Engineer: How does the starting nanobody sit on its target, a DUF3221 domain-containing protein from Bacillaceae?

Target: MIRMAAVILLFNSLLLPGCMQTSVPDDHPHLFGTVVDHQHSHGRIQIRTDRDESEQQLIWLIEHLDSVIVASDEQPVTVSSVRRGMEVEVWVMDPESMEEQRRAVIDTMVVYETN

Starting design: EVQLVESGGGLVQPGGSLRLSCTASGMTGRGYEIGWYRQAPGNQRELAATIRSTGRTKYADSVKGRFTISRDKNTVYLQMNSLKPEDTAVYYCHLLRLIFLKPNGDYWGQGTQVTVSS

In silico complex, binder last:
Amino acid sequence: MIRMAAVILLFNSLLLPGCMQTSVPDDHPHLFGTVVDHQHSHGRIQIRTDRDESEQQLIWLIEHLDSVIVASDEQPVTVSSVRRGMEVEVWVMDPESMEEQRRAVIDTMVVYETN
Amino acid sequence: EVQLVESGGGLVQPGGSLRLSCTASGMTGRGYEIGWYRQAPGNQRELAATIRSTGRTKYADSVKGRFTISRDKNTVYLQMNSLKPEDTAVYYCHLLRLIFLKPNGDYWGQGTQVTVSS
């Protein structure tokens, strides 16, 4: 004599809007910078970023198959739409090696239009 | 050195409005986030609103639709409308530099009291 007490698995968990929405992390980006060059055919963009309080550094950002690139409204864009003068916020896959290698692999990037 | 000068706090009745301002000086570079955290008596400090140099904003759920953050150069404004007693807190201006691998890149103002009481 056993009662089926708790199969209240909500069938509507597959229907919840927004459960697959946010691709932009809530934490702060690893890099912020201005696009100064690009090699779109190789999936890479060069940015100028602040290294410390007074110095700037050039870093190449490399697109990966799993990279997520979005506009400021979080709509997907391609790396080919990223132009010189745009500002970017970037979360990278390899933050520990960025400074030495002057390069980083894009996990997520938000691209901001310029005026 | 970076300095944050806050103003605009005070006493207001429920449903009223206040406008906070925070002016940052001594900054170099373009990557930053600035805004307010607030702390009510007996509570942990919590985010109220922030704006990045790119214009990207973030709001606590408890203030969405009532608070609006905006920026003009090095001055950030927090327009607080439809104020409630639970908005009573010390509001601290906070600045975070978004610089490469800087472990202690944040700065705090001295705080300004906001009191919402009838």

Analyst: Every structure and binding effect here is computed, not measured. Numbering is sequential along each chain, with no antibody scheme. The binder's arginines meet acidic target residues: Arg30 in CDR1 pairs with Glu87, Arg52 and Arg56 in CDR2 with Glu89 and Glu74, and Arg97 in CDR3 with Asp50 and Glu53. Its Phe100 nestles among target Leu31, Arg51, Ile59, Met98 and Glu99, while its Glu33, Leu96 and Leu98 gather around target His28.

Engineer: Would a candidate with Gly31 to Ala, in CDR1, outcompete the starting design?

Analyst: Plausibly not; they are predicted to be evenly matched. Gly31 only grazes target Phe32, and alanine finds no steady partner. Binder Tyr32 gains contacts with target Pro29, Phe32 and Glu89, but others go, including Arg56's salt bridge, so the changes may cancel. The starting design remains the incumbent.

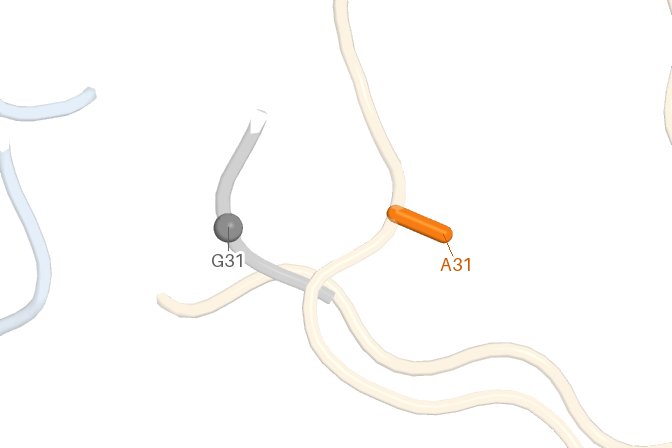
Gly31 to Ala, with the old side chain gray and the new orange; target residues are blue in close-ups, but none is near enough to appear here. Each close-up shows one of several predicted models, with close polar atoms joined by dashes; only those that persist from model to model count as bonds in the text.

Engineer: My colleague thinks Arg56 to Lys with Phe100 to Ala binds more poorly than the incumbent. Is that true?

Analyst: Yes, the predictions side with your colleague, and no reliable pose emerges. Lysine keeps the charge that pairs with target Glu74, but alanine gives up the ring lying against target Leu31, Ile59 and Met98. Lost packing is a plausible cause, though the replacements can't be separated.

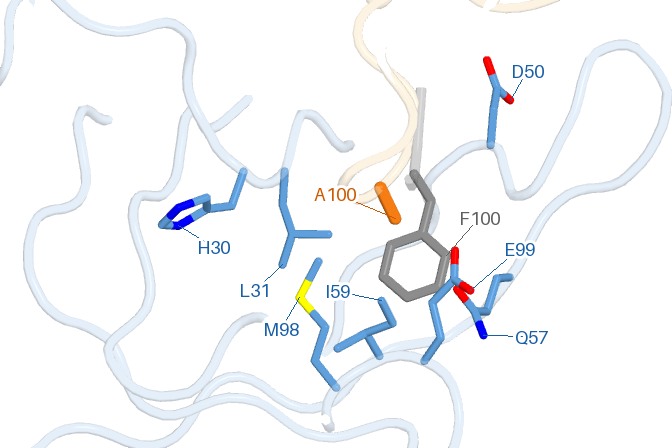
Phe100 to Ala, with target Leu31, Ile59, Met98 and Glu99.

Engineer: Is Thr28 to Arg with Leu101 to Tyr likely to strengthen binding?

Analyst: No, it is predicted to be neutral. Binder Thr28 only brushes target Glu53, whereas arginine pairs with target Asp50 and hydrogen-bonds to the backbone of Asp52 and Glu53. Binder position 101 has no steady partner either way. An exposed salt bridge may just repay the cost of shedding water.

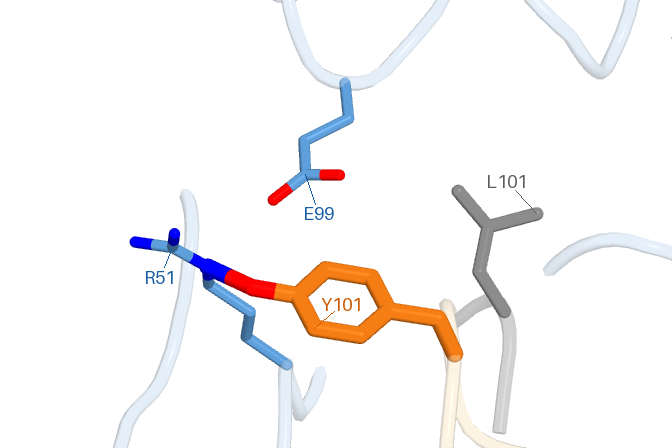
Leu101 to Tyr, with target Arg51 and Glu99.

Engineer: Would Leu98 to Phe with Phe100 to Leu outcompete the incumbent?

Analyst: No, it is predicted to lose, and its placement is uncertain. The swap preserves CDR3's composition but changes its shape. A ring may crowd target His28, where Leu98 rests, or leucine may underfill the space Phe100 occupies.

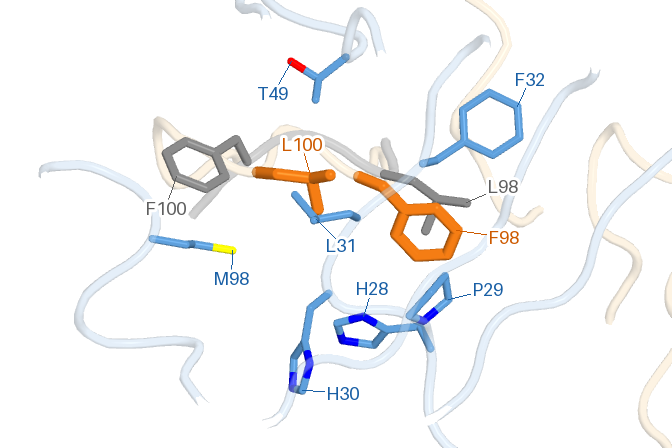
Leu98 to Phe and Phe100 to Leu, with target His28, Leu31, Phe32 and Met98.

Engineer: Is my colleague right that Gly31 to Phe with Arg97 to Thr binds more poorly?

Analyst: Yes, weaker binding is predicted, with no trustworthy pose. Threonine cannot reproduce Arg97's salt bridges to target Asp50 and Glu53. Binder position 31 accepts alanine, but a ring beside target Phe32 may be too bulky. Either could be responsible.

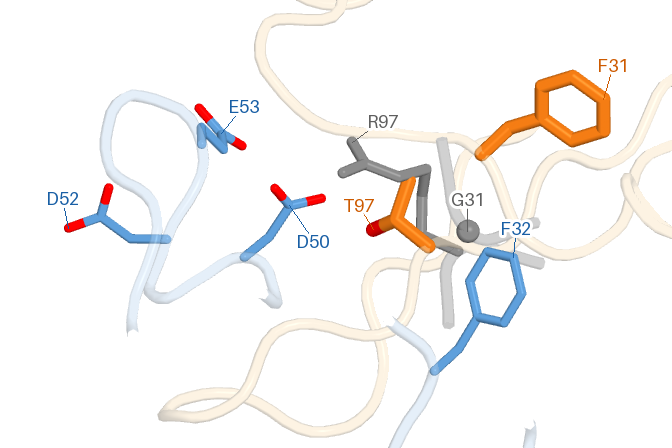
Arg97 to Thr and Gly31 to Phe, with target Phe32, Asp50, Asp52 and Glu53.

Engineer: Is Thr28 to Met with Phe100 to Asp likely to strengthen binding?

Analyst: No, it is expected to weaken it, and the binder finds no clear position. Thr28 has little contact to lose. Aspartate at 100, however, would bring negative charge to a partly hydrophobic site flanked by target Asp50 and Glu99, making it the likelier cause.

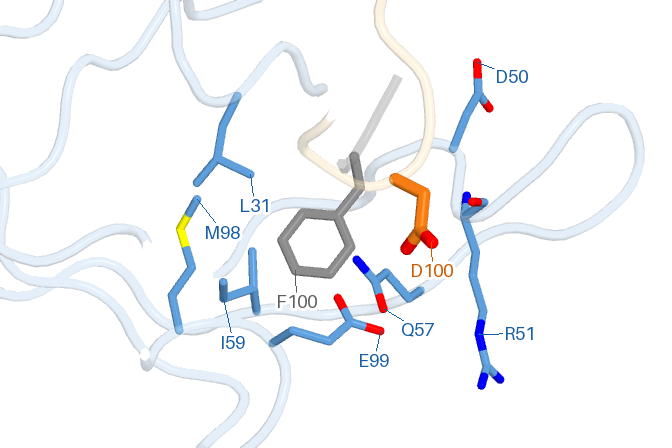
Phe100 to Asp, with target Leu31, Asp50, Ile59 and Glu99.

Engineer: Would Thr28 to Lys with Arg56 to Tyr outcompete the incumbent?

Analyst: No, it would plausibly lose, and the modelled pose is unreliable. Arg56 lies against target Val24 and pairs with Glu74; tyrosine has no charge for that pairing. The neutral candidate carrying Arg28 suggests positive charge is tolerated there, so suspicion leans toward position 56.

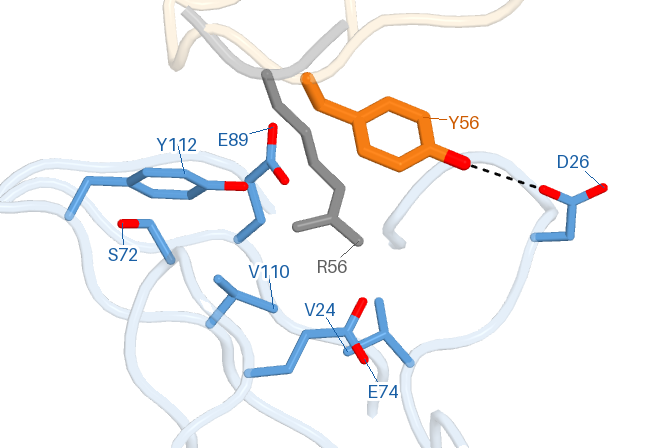
Arg56 to Tyr, with target Val24, Glu74, Glu89 and Tyr112.

Engineer: My colleague expects poorer binding from Arg30 to Val with Leu96 to Gly. What is your opinion?

Analyst: It is predicted to be far poorer, with no settled pose. Valine cannot form Arg30's salt bridge to target Glu87. Glycine removes Leu96's packing against target His28 and may loosen the base of CDR3. This pair doesn't tell us which matters.

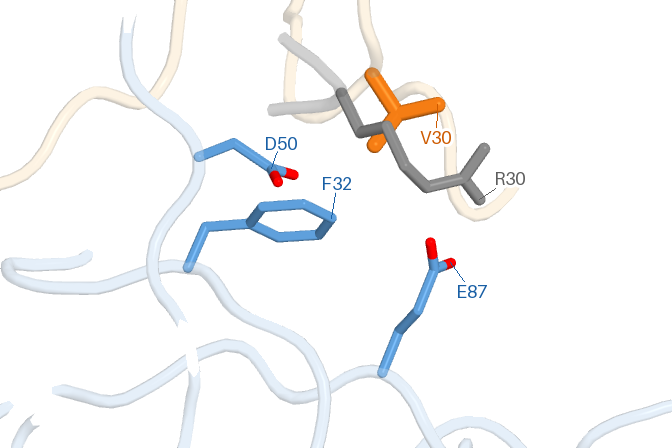
Arg30 to Val, with target Phe32, Asp50 and Glu87.

Engineer: Is Thr54 to Ile with Phe100 to Lys likely to strengthen binding?

Analyst: No, a large loss is predicted, with no dependable pose. Thr54, in CDR2, touches target Phe32 and Tyr112 and hydrogen-bonds to Glu89; isoleucine lacks the hydroxyl for that bond. Lysine at 100 might suit nearby acids, but is probably a poor substitute for a flat ring against target Leu31 and Ile59.

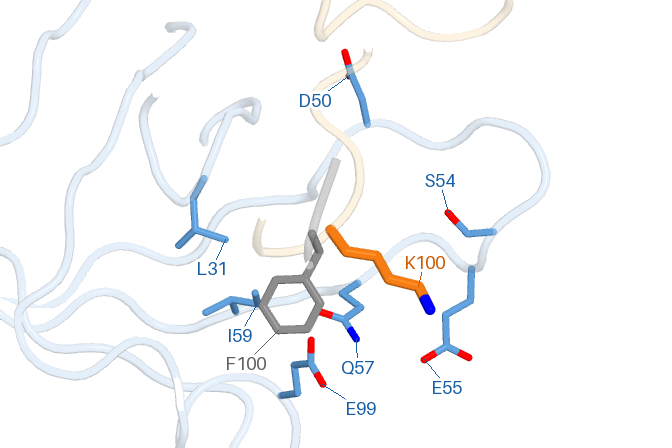
Phe100 to Lys, with target Leu31, Asp50, Ile59 and Glu99.

Engineer: Would Arg30 to Ser with Arg52 to Ser outcompete the incumbent?

Analyst: No, it is predicted to lose heavily, and it cannot be placed with confidence. The arginines pair with target Glu87 and Glu89, on the same strand. Short, uncharged serines can replace neither their reach nor their attraction to this acidic surface.

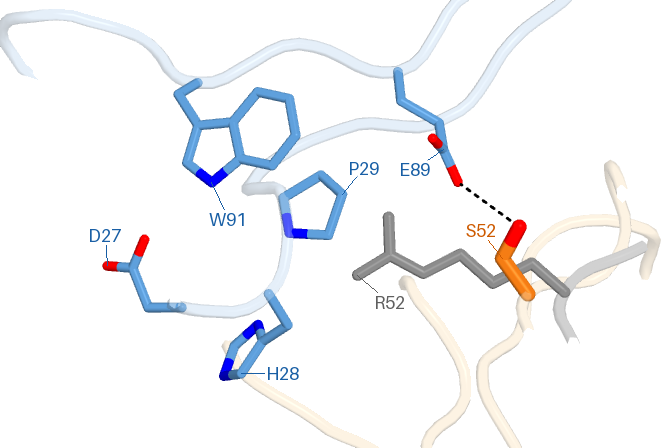
Arg52 to Ser, with target His28, Glu89 and Trp91.

Engineer: Does Arg30 to Ser with Ile99 to Gly bind more poorly, as my colleague thinks?

Analyst: No, it is predicted to bind more strongly, and becomes the incumbent. Ser30 only skims target Phe32 and Glu87. Ile99 rests on target Asp50 and Asp52, whereas Gly99 forms a backbone-to-backbone hydrogen bond with target Phe32, which binder Leu98 now also touches. Shedding the side chain may let CDR3 settle against that strand, outweighing the lost bonds from Arg30, from Thr54 to target Glu89 and from Arg97 to target Asp50. Neither replacement is tested alone.

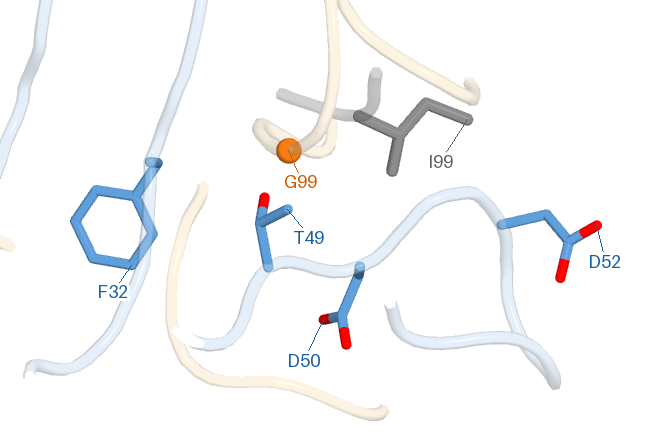
Ile99 to Gly, with target Phe32, Thr49, Asp50 and Asp52.

Engineer: Is Gly99 to Ala with Pro103 to Lys likely to strengthen the new incumbent's binding?

Analyst: No, it is predicted to weaken it. Ala99 loses the backbone bond to target Phe32, and binder Leu101 loses its own to target His30. Lys103 gives up proline's packing on target His28. Even a methyl group may obstruct the close backbone approach, though losing proline's rigidity could also contribute.

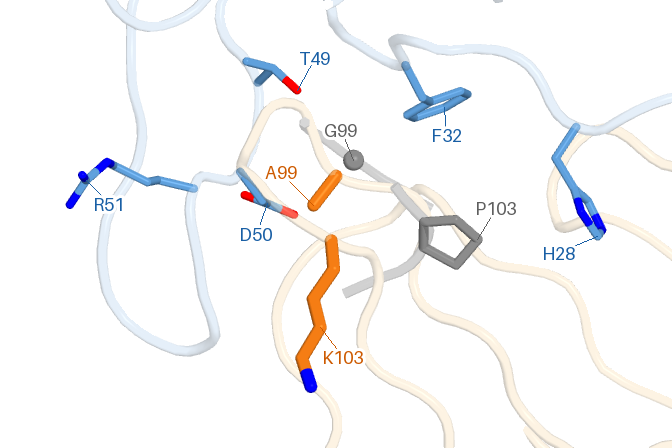
Gly99 to Ala and Pro103 to Lys, with target His28, Phe32, Thr49 and Asp50.

Engineer: Would Leu96 to Ala outcompete the incumbent?

Analyst: Plausibly not; the predictions put them level, so it isn't kept. Alanine hardly reaches target His28, but binder Leu98 takes up contact there, perhaps compensating. Leucine's bulk at 96 looks dispensable in this design.

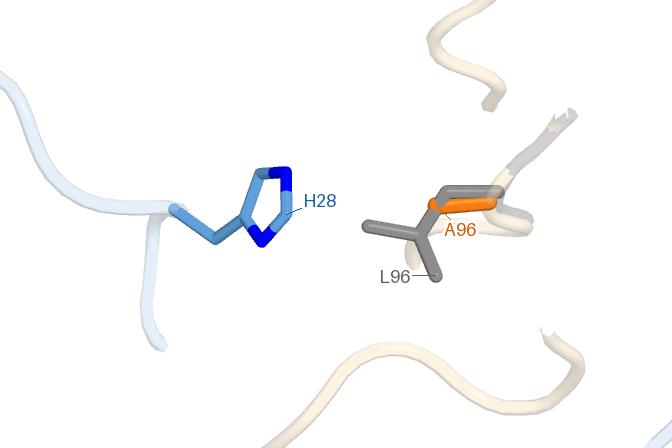
Leu96 to Ala, with target His28.

Engineer: My colleague thinks Gly105 to Arg with Tyr107 to Trp binds more poorly. Is that so?

Analyst: Yes, that is the prediction. Arg105 gains a salt bridge to target Asp52 where glycine has no partner, but Trp107 loses tyrosine's hydrogen bond to target Glu53. The pose shifts, and binder Arg97 parts from Glu53 and Gly99 from target Phe32. The new charge pair apparently cannot offset that disruption.

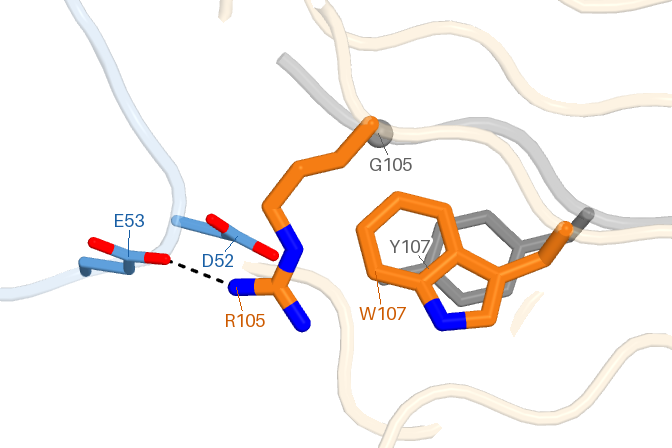
Gly105 to Arg and Tyr107 to Trp, with target Asp52 and Glu53.

Engineer: Is Arg52 to Ser with Lys58 to Arg likely to strengthen binding?

Analyst: No, it is predicted to weaken it greatly, leaving no convincing pose. Binder Lys58 only grazes target Asp26, and arginine keeps its charge. Losing Arg52's salt bridge to target Glu89 is the likelier cause, especially as both candidates with Ser52 fare badly.

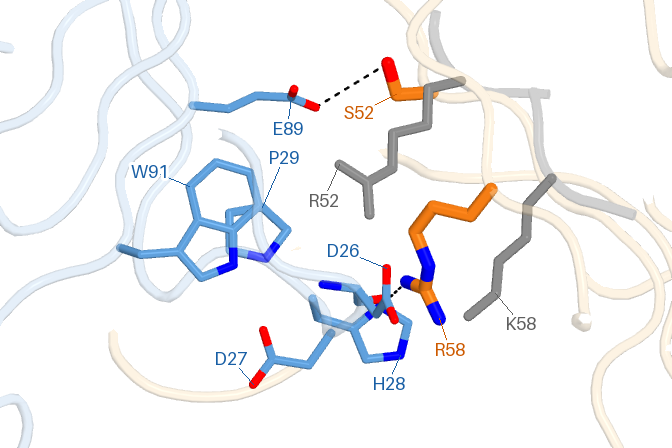
Arg52 to Ser and Lys58 to Arg, with target Asp26, His28, Glu89 and Trp91.

Engineer: Would Thr28 to Ile with Asn104 to Tyr outcompete the incumbent?

Analyst: Yes, it is predicted to win, and both replacements carry forward. Asn104, in CDR3, hydrogen-bonds to the backbone of target Arg51. Tyrosine instead lies along the target from Asp50 to Glu53 and hydrogen-bonds to Asp50. Ile28 makes no steady contact, so the ring's broader coverage is the likelier, though unproven, source of the gain.

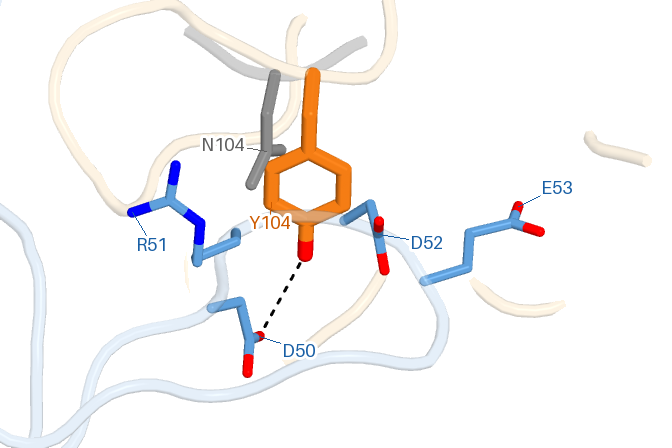
Asn104 to Tyr, with target Asp50, Arg51, Asp52 and Glu53.

Engineer: Is my colleague right that Thr54 to Asn with Leu101 to Trp binds more poorly?

Analyst: Yes, far more poorly in the prediction. Yet Asn54 keeps the contact with target Tyr112 and adds a hydrogen bond to Glu89. Trp101 keeps leucine's backbone bond to target His30 and its packing on Pro95 and Met98, and also leans on His30. The contacts don't explain this loss.

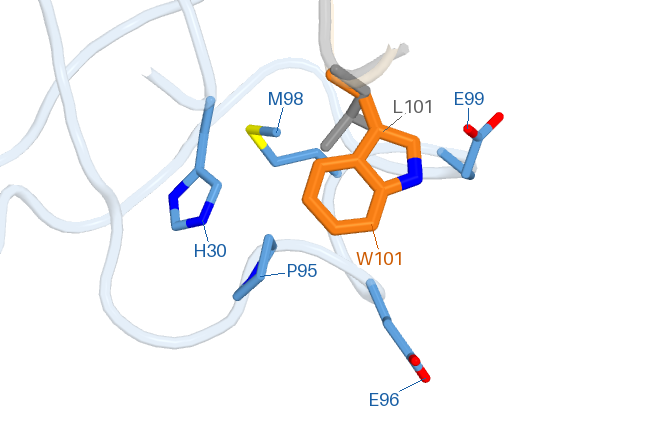
Leu101 to Trp, with target His30, Pro95, Met98 and Glu99.

Engineer: Is Leu98 to Val with Tyr104 to Lys likely to strengthen binding?

Analyst: No, a large drop is predicted. Val98 touches target Pro29 instead of Phe32, and Lys104 keeps none of tyrosine's contacts along target Asp50 to Glu53. That acidic stretch may reward a broad ring more than a flexible positive charge, though the shorter valine could share the blame.

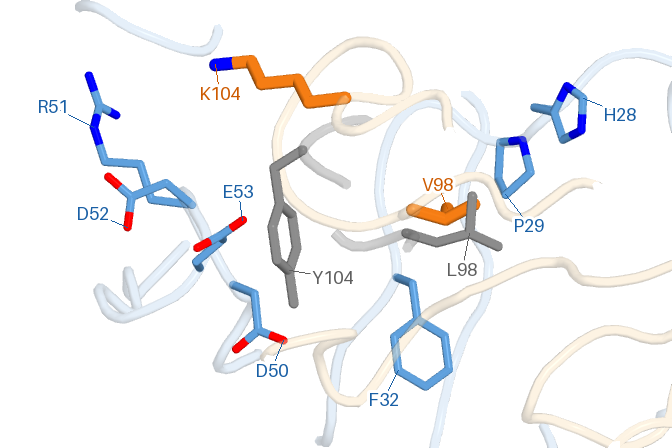
Tyr104 to Lys and Leu98 to Val, with target Pro29, Phe32, Asp50 and Glu53.

Engineer: Would Tyr107 to Arg outcompete the incumbent?

Analyst: Yes, it is predicted to, and it takes over. Arginine loses tyrosine's hydrogen bond to target Glu53 and finds no steady partner. Binder Leu98 regains target His28, while Tyr104 loses its bond to target Asp50. The contacts offer no clear explanation; longer-range attraction to the acidic target is one possibility.

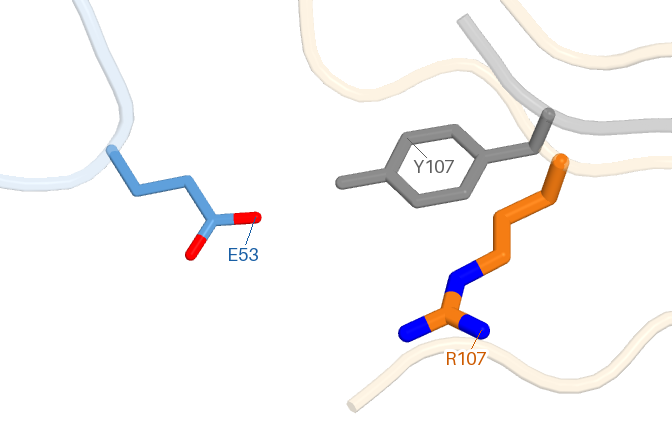
Tyr107 to Arg, with target Glu53.

Engineer: Which design comes out best overall?

Analyst: The one carrying Thr28 to Ile, Arg30 to Ser, Ile99 to Gly, Asn104 to Tyr and Tyr107 to Arg. It is predicted to bind far better than the start, with a confidently modelled interface.

Final design: EVQLVESGGGLVQPGGSLRLSCTASGMIGSGYEIGWYRQAPGNQRELAATIRSTGRTKYADSVKGRFTISRDKNTVYLQMNSLKPEDTAVYYCHLLRLGFLKPYGDRWGQGTQVTVSS

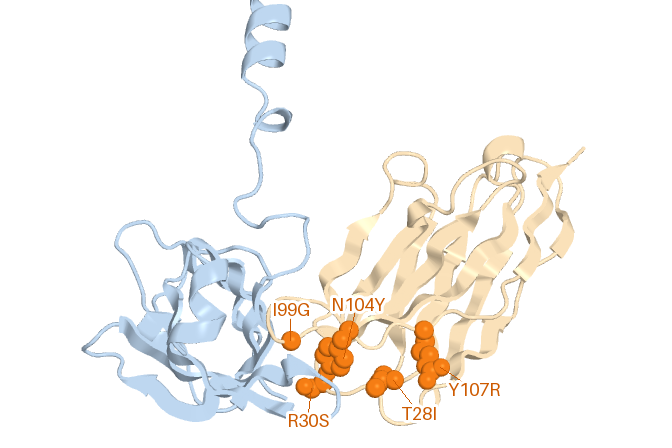
The whole final complex, with the target pale blue, the binder pale orange and side chains that differ from the start as orange spheres.

Engineer: So what does this target want from a binder?

Analyst: The predictions favor a CDR3 lying close against the target's strands. Glycine at 99 and leucine at 101 make backbone bonds to target Phe32 and His30, phenylalanine at 100 sits between Leu31, Arg51 and Met98, and tyrosine at 104 covers Asp50 to Glu53. Binder Glu33, Leu98 and Pro103 surround target His28.

They also favor arginines at 52, 56 and 97, facing target Glu89, Glu74 and Glu53, and a small polar threonine at 54 beside target Tyr112. Arginine helps at 107 without a steady contact, while Arg30 and Leu96 appear dispensable.

Since most replacements come in pairs, the cautions are inferences: avoid removing the rings at 100 and 104, giving position 99 a side chain, or shortening Arg52. Extra salt bridges or bulk bring no dependable predicted gain, particularly if they disturb CDR3's backbone pairing with the target.